Scientist: The target is the RNA polymerase-binding protein DksA from Oceanidesulfovibrio: MEIDTIRQKLDERFRFVREEEDRLRALRAELQEKLMEPAERGQQEQELSQINSEIENLENESVKLREALARADAGSYGMCSSCGRNIESTRLDAIPWTELCIDCAQAQETGA

The starting nanobody, numbered sequentially along the chain: QVQLVESGGGLVQAGGSLRLSCGASGTHRPLNETGWYRQASGKQRELVASIKLNGSINYADSVKGRFTISRDNAKNTVYLQMNSLKPEDTAVYYCKATKPGGERLLEYWGQGTQVTVSS

The predicted pose of the binder on its target:
């Protein structure tokens, strides 16, 4: 896959993630401004906690995508950092920032 | 915790239409890839239609031109519009969605909704 195609796909995913961060920040602000009865405050706090967690995850994805772009520019994108083999294209499509092929990722989860 | 709930199934005459909905709860962001699968009695579950995060769509050959998948990210809902229905479309229709979880791709399935097309 040519570097321009890889870079285009990573840029598209990055823009999408940044747009979702902004949308969730707006949703959070809207929810925080609601006047709630005392009985509803626990549910509101749970929803805000969920939104905050999702924003943090999107912020982490943004960082990982920026790092993946740097690897693409350096010519190292798509290579497993553990075994050196190419990472499966379907895996890169789903998890563009991954540095591990599926075999090495599974080994890492089982402690091997 | 992500949960998928399908709705919109039912009994319809051949040539008719149905619209299936798949609502996702437990998340406020769109999921990575969402799709519809179906399983007719005695057969394996097969892909019907899917939509990726970037908007790319795939259809099974047997439904192209008759079925349309669409997504409403604000409602966190995916739809399957089924037109020109045939008895062969009779099946339980399942919604599936995926999300990255660390280095694995997490999969979520709904309970299914029955679609029955009478001749």
């Amino acid at each position: 896959m040519e570097i321009d195609t890889i870079r285009q796909k990573l840029d598209e995913r990055f823009r999408f993630v940044r747009e979702e961060e902004d949308r969730l920040r707006a949703l959070r602000a809207e929810l925080q401004e609601k006047l709630m009865e005392p009985a509803e405050r626990g549910q509101q706090e749970q929803e805000l906690s969920q939104i905050n967690s999702e924003i943090e995850n999107l912020e982490n994805e943004s960082v990982k995508l920026r790092e993946a772009l740097a690897r693409a520019d350096a010519g190292s994108y798509g290579m497993c950092s553990s075994c050196g083999r190419n990472i499966e294209s379907t895996r890169l499509d789903a998890i563009p920032w991954t540095e591990l092929c599926i075999d090495c990722a599974q080994a890492q989860e089982t402690g091997a | 915790q992500v949960q998928l709930v399908e709705s919109g199934g039912g009994l319809v005459q051949a040539g008719g239409s149905l619209r299936l909905s798949c609502g996702a709860s437990g998340t406020h962001r769109p999921l990575n890839e969402t799709g519809w699968y179906r399983q007719a009695s005695g057969k394996q579950r097969e892909l019907v239609a899917s939509i990726k995060l970037n908007g790319s769509i795939n259809y099974a050959d047997s439904v192209k031109g008759r079925f349309t998948i669409s997504r409403d990210n604000a409602k966190n809902t995916v739809y399957l519009q089924m037109n020109s229905l045939k008895p062969e479309d009779t099946a339980v229709y399942y919604c599936k969605a995926t999300k990255p979880g660390g280095e694995r791709l997490l999969e979520y399935w709904g309970q299914g909704t029955q679609v029955t097309v009478s001749s």

Colleague: All structures and binding outcomes here are computed, not measured.

Scientist: What happens with isoleucine in place of the binder's Pro100, in CDR3?

Colleague: The calculation favors it, and it becomes the parent. Proline rests against the target's Trp97, while isoleucine reaches both Trp97 and Ile95. Fuller coverage of this hydrophobic patch probably outweighs a hydrogen bond lost from the binder's Asn32.

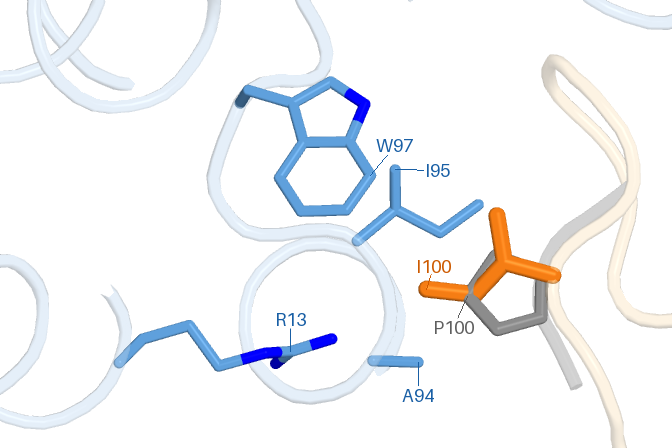
Isoleucine in place of Pro100 near target Ile95 and Trp97, with the old side chain gray, the new orange and target residues blue. Here and below, any dashes link polar atoms that lie close in one sampled model; a bond that most other predictions lack is treated as absent in the text.

Scientist: And valine in place of Pro30, in CDR1?

Colleague: That is strongly disfavored by the calculation. Proline lies against the target's Phe16 and Glu20; valine keeps only Glu20. The binder's Gly26 and Thr27 also lose hydrogen bonds, suggesting that proline's rigid ring helps shape the loop.

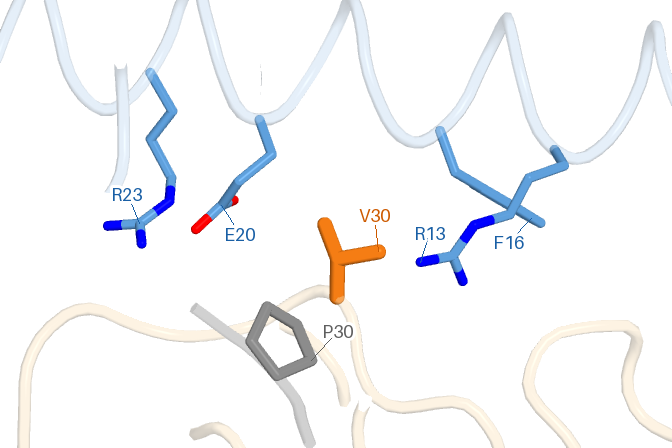
Valine in place of Pro30, with target Phe16, Glu20 and Arg23.

Scientist: What about aspartate in place of Leu53, in CDR2?

Colleague: This variant is expected to be a stronger binder and becomes the parent, keeping Ile100. Leucine only packs against the target's Arg13 and Phe16. Aspartate still touches Phe16 and adds a salt bridge to Arg13, the likely benefit. The binder's Arg29 also switches its salt bridge from target Glu61 to Glu20.

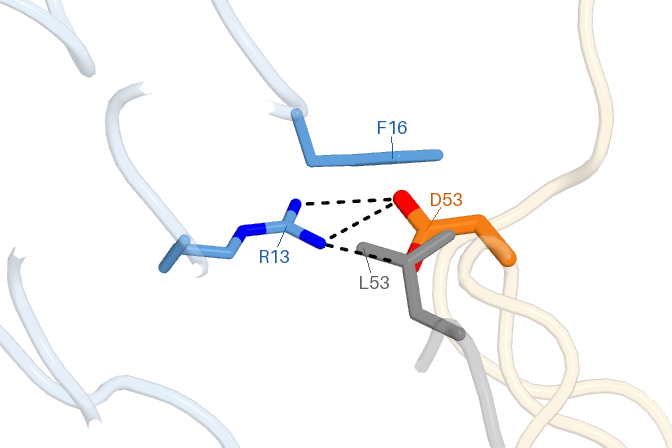
Aspartate in place of Leu53, with target Arg13 and Phe16.

Scientist: How does leucine in place of His28, in CDR1, fare?

Colleague: We should expect a much weaker binder. Histidine sits against the target's Leu27, Glu47, Gln50 and Ile51, with backbone hydrogen bonds to Arg23 and Glu54. Leucine just leans on Gln50 and Glu54, so it seems to fit this helical surface poorly.

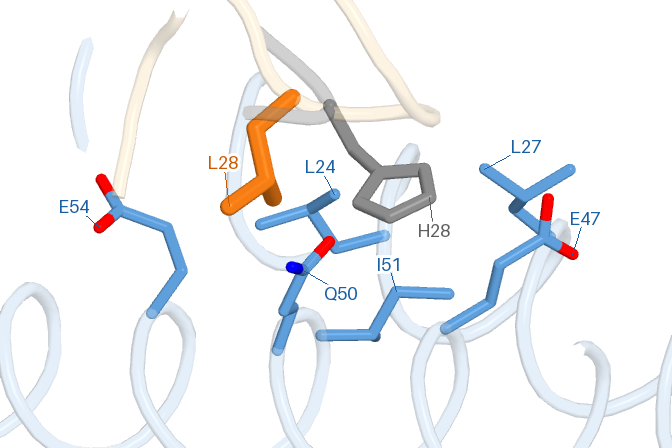
Leucine in place of His28, with target Leu27, Gln50, Ile51 and Glu54.

Scientist: Asparagine in place of the neighboring Arg29?

Colleague: The calculation disfavors it heavily. Arginine, although close to the target's like-charged Arg13, forms a salt bridge with Glu20 and packs against Leu58. Short, neutral asparagine only grazes Glu20 and Leu58, so both charge and reach may matter.

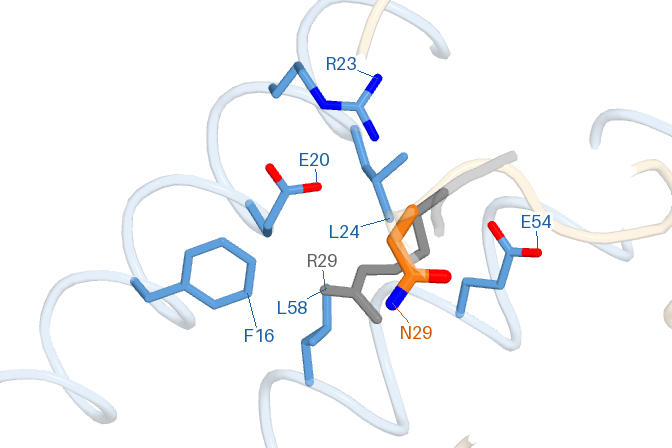
Asparagine in place of Arg29, with target Glu20, Glu54 and Leu58.

Scientist: Suppose we have glutamate in place of Asp53.

Colleague: Binding is predicted to be weaker. Both acids pair with the target's Arg13 and touch Phe16, so their own contacts don't explain it. The extra methylene may displace CDR2, since the binder's Lys52 loses its hydrogen bond to the target's Asp93 backbone and Asn54 leaves Phe16.

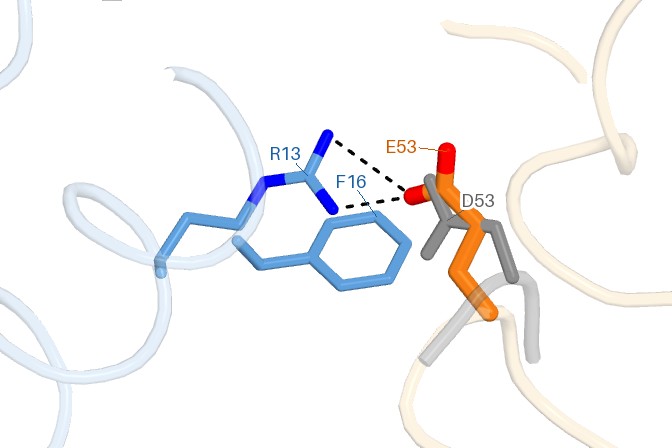
Glutamate in place of Asp53, with target Arg13 and Phe16.

Scientist: And glutamate in place of His28?

Colleague: It is disfavored by the calculation. Glutamate retains histidine's packing on the target's Gln50 and Ile51, but loses the other contacts. A negative charge is also probably unwelcome near the target's Glu47 and Glu54.

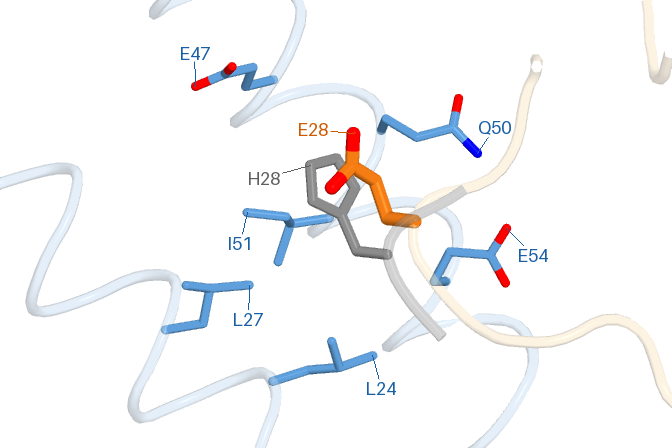
Glutamate in place of His28, with target Glu47, Gln50, Ile51 and Glu54.

Scientist: What does methionine in place of Leu105, in CDR3, do?

Colleague: Predicted binding is about the same, and the parent stays. Leucine covers the target's Ala94 and Ile95, whereas methionine hardly reaches Ala94. New hydrogen bonds from the binder's Ile100 and Glu103 may make up the difference.

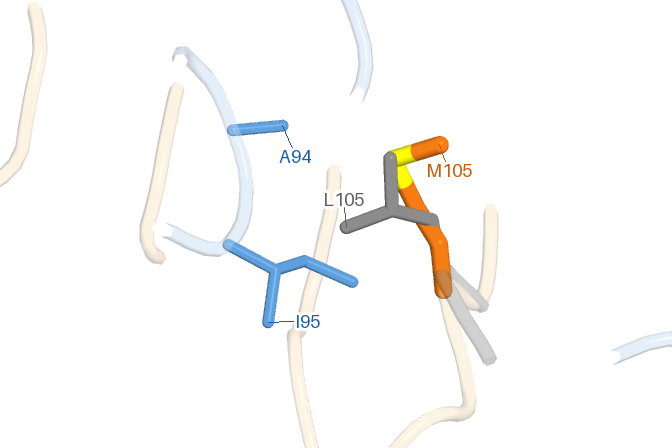
Methionine in place of Leu105, with target Ala94 and Ile95.

Scientist: Serine in place of Asn54, in CDR2?

Colleague: The calculation has no real preference, so asparagine stays. It packs against the target's Phe16, which the smaller serine only brushes. That contact apparently contributes little.

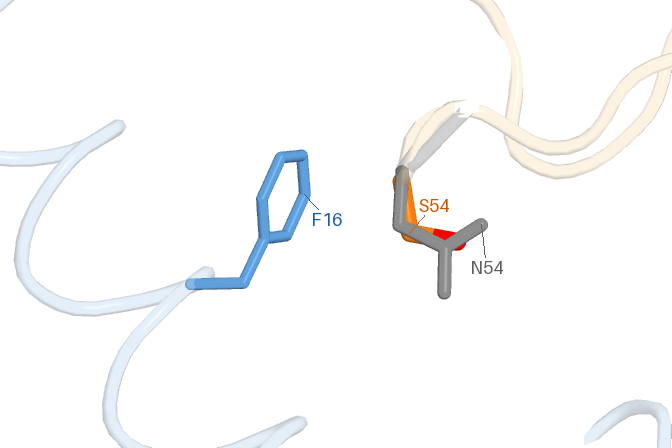
Serine in place of Asn54, with target Phe16.

Scientist: How about threonine in place of Arg104, in CDR3?

Colleague: Expected binding is essentially unchanged, and the substitution isn't kept. Arginine's packing and salt bridge with the target's Glu109 give way to a hydrogen bond with the same residue. A neutral polar partner seems sufficient here.

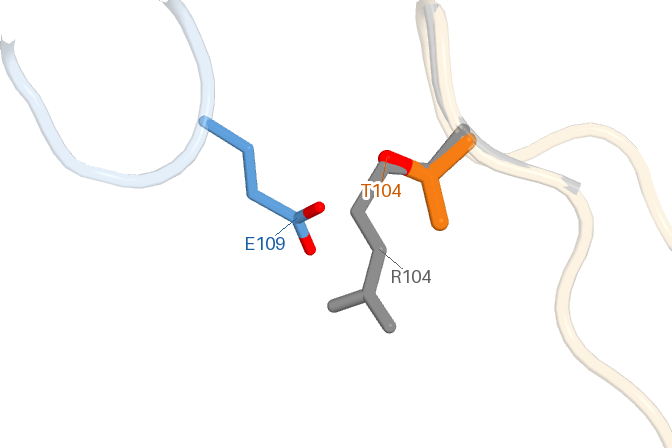
Threonine in place of Arg104, with target Glu109.

Scientist: And arginine in place of Asn32, in CDR1?

Colleague: It is neither favored nor disfavored, so the parent stands. Asparagine scarcely meets the target's Arg13. Arginine packs against it and hydrogen-bonds to the target backbone at Asp93 and Ala94. Those gains may be cancelled by repulsion from Arg13 and by the binder's Lys52 losing its bond to Asp93.

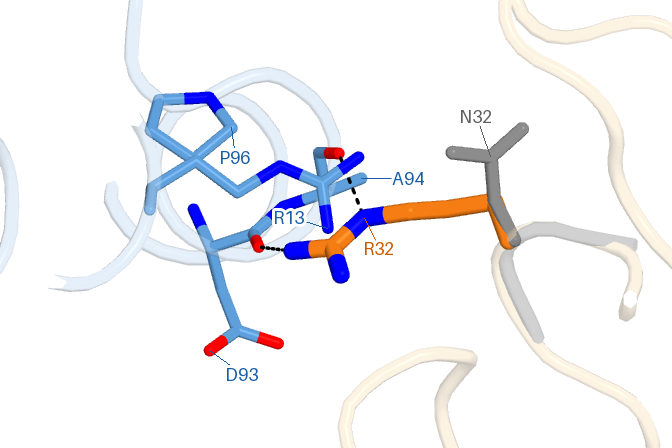
Arginine in place of Asn32, with target Arg13, Asp93 and Ala94.

Scientist: What comes of tryptophan in place of Arg29?

Colleague: A far weaker binder is expected. Despite its size, the ring only skims the target's Glu20 and Arg23, and arginine's salt bridge and Leu58 contact disappear. Contacts from the binder's Lys52, Asn54 and Leu105 go too, perhaps because the rigid bulk shifts the nanobody.

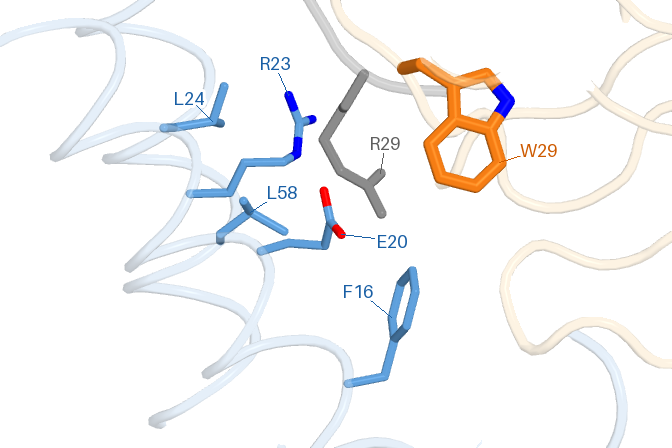
Tryptophan in place of Arg29, with target Glu20, Arg23 and Leu58.

Scientist: Leucine in place of Arg29, then?

Colleague: The calculation disfavors it, though less severely than tryptophan. Leucine keeps the contact with the target's Leu58 and adds Leu24 and Glu54. That packing apparently cannot fully replace the salt bridge to Glu20.

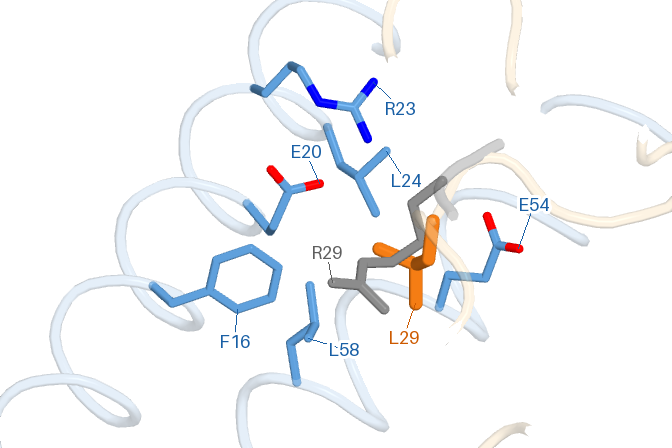
Leucine in place of Arg29, with target Glu20, Leu24, Glu54 and Leu58.

Scientist: And serine in place of Arg29?

Colleague: This too is expected to bind more weakly. Serine gives up the target's Glu20 and Leu58, settling against Glu54 with a backbone hydrogen bond. Serine and leucine both find alternative contacts, which may be why they suffer less than asparagine and tryptophan.

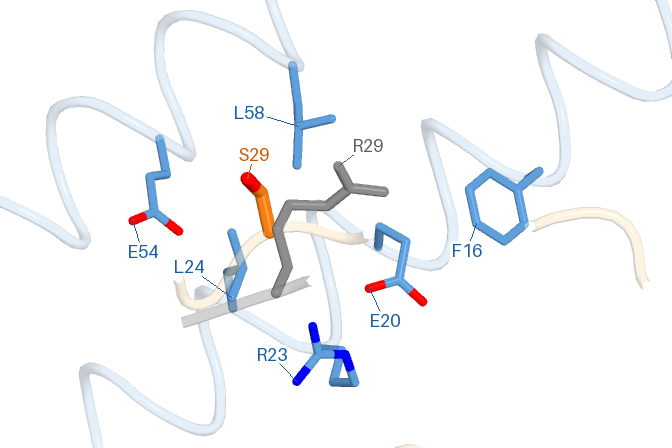
Serine in place of Arg29, with target Glu20, Glu54 and Leu58.

Scientist: What about phenylalanine in place of Leu105?

Colleague: The variant is disfavored by the calculation. Phenylalanine packs on the target's Ala94 and Ile95 just as leucine does, so the contacts give no clear reason. Possibly a rigid ring fits less comfortably than leucine or methionine.

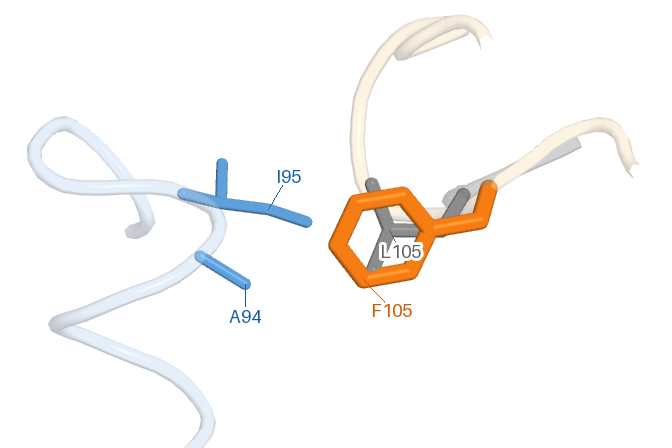
Phenylalanine in place of Leu105, with target Ala94 and Ile95.

Scientist: How does isoleucine in place of His28 compare?

Colleague: It is predicted to bind about as well as the parent, which stays. The backbone hydrogen bonds seen with histidine vanish, but isoleucine packs against the target's Leu24, Gln50, Ile51 and Glu54. Leucine misses Leu24 and Ile51, so hydrophobic packing of the right shape may compensate for those bonds.

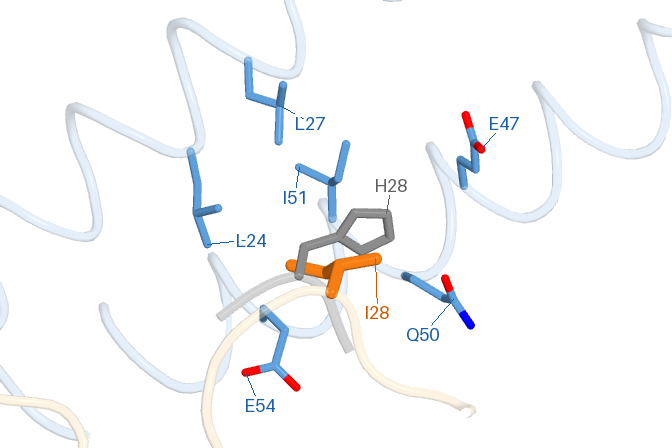
Isoleucine in place of His28, with target Leu24, Gln50, Ile51 and Glu54.

Scientist: Glycine in place of Asn54?

Colleague: The prediction hardly moves, and asparagine remains. Without a side chain, packing on the target's Phe16 fades to a faint touch of Phe16 and Arg13. As with serine, this suggests the side chain is dispensable.

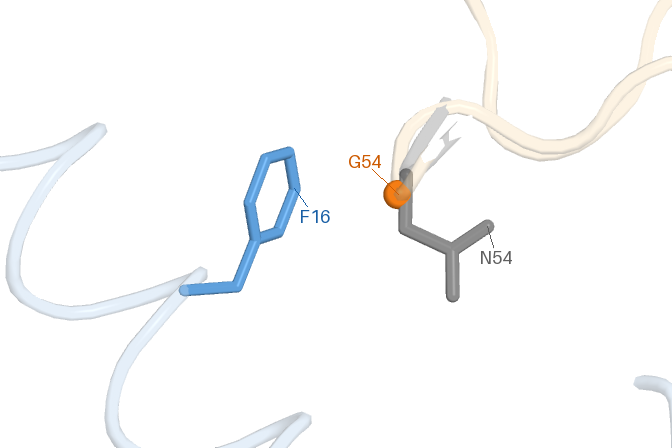
Glycine in place of Asn54, with target Phe16.

Scientist: What about valine in place of Pro30, now that the parent carries Asp53?

Colleague: The calculation still disfavors it, though less sharply. In this parent, proline only grazes the target's Glu20 and Arg23. Valine packs on Glu20 and makes a backbone hydrogen bond to it, but the binder's Arg29 loses its salt bridge there. Again, proline seems to help by positioning its neighbors.

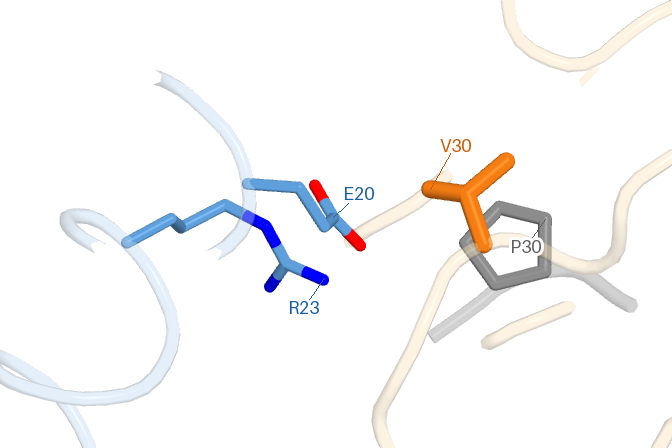
Valine in place of Pro30, with target Glu20 and Arg23.

Scientist: Which design comes out best overall?

Colleague: The one with isoleucine in place of Pro100 and aspartate in place of Leu53. It is expected to be a much stronger binder than the starting design, with moderate confidence in the modelled interface. Its sequence is: QVQLVESGGGLVQAGGSLRLSCGASGTHRPLNETGWYRQASGKQRELVASIKDNGSINYADSVKGRFTISRDNAKNTVYLQMNSLKPEDTAVYYCKATKIGGERLLEYWGQGTQVTVSS

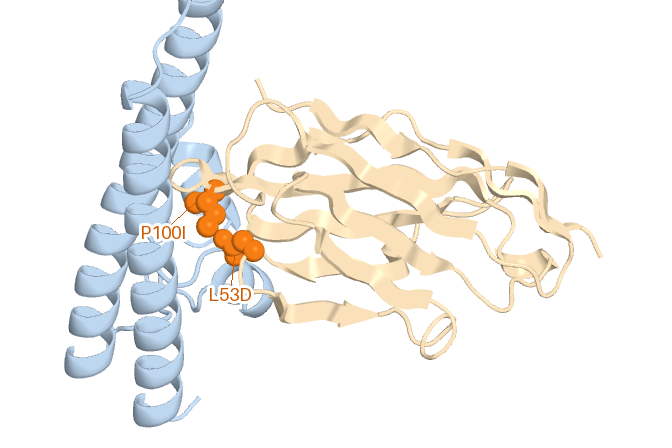
The whole final complex, with the target pale blue, the binder pale orange and the side chains that differ from the start as orange spheres.

Scientist: So what does this target want from a binder?

Colleague: The predictions favor a branched hydrophobic residue at binder position 100, covering the target's Ile95 and Trp97, and a short acid at 53, facing Arg13. In CDR1 they favor arginine at 29, spanning target Glu20 and Leu58, proline at 30, and histidine or isoleucine at 28, against Gln50 and Ile51. Position 105 suits leucine or methionine, while 32, 54 and 104 tolerate the substitutions tried. The binder's Glu103 also pairs with target Arg91, but its importance is untested.

The predictions argue against neutral residues at 29, leucine or glutamate at 28, valine at 30, the longer acid at 53 and phenylalanine at 105.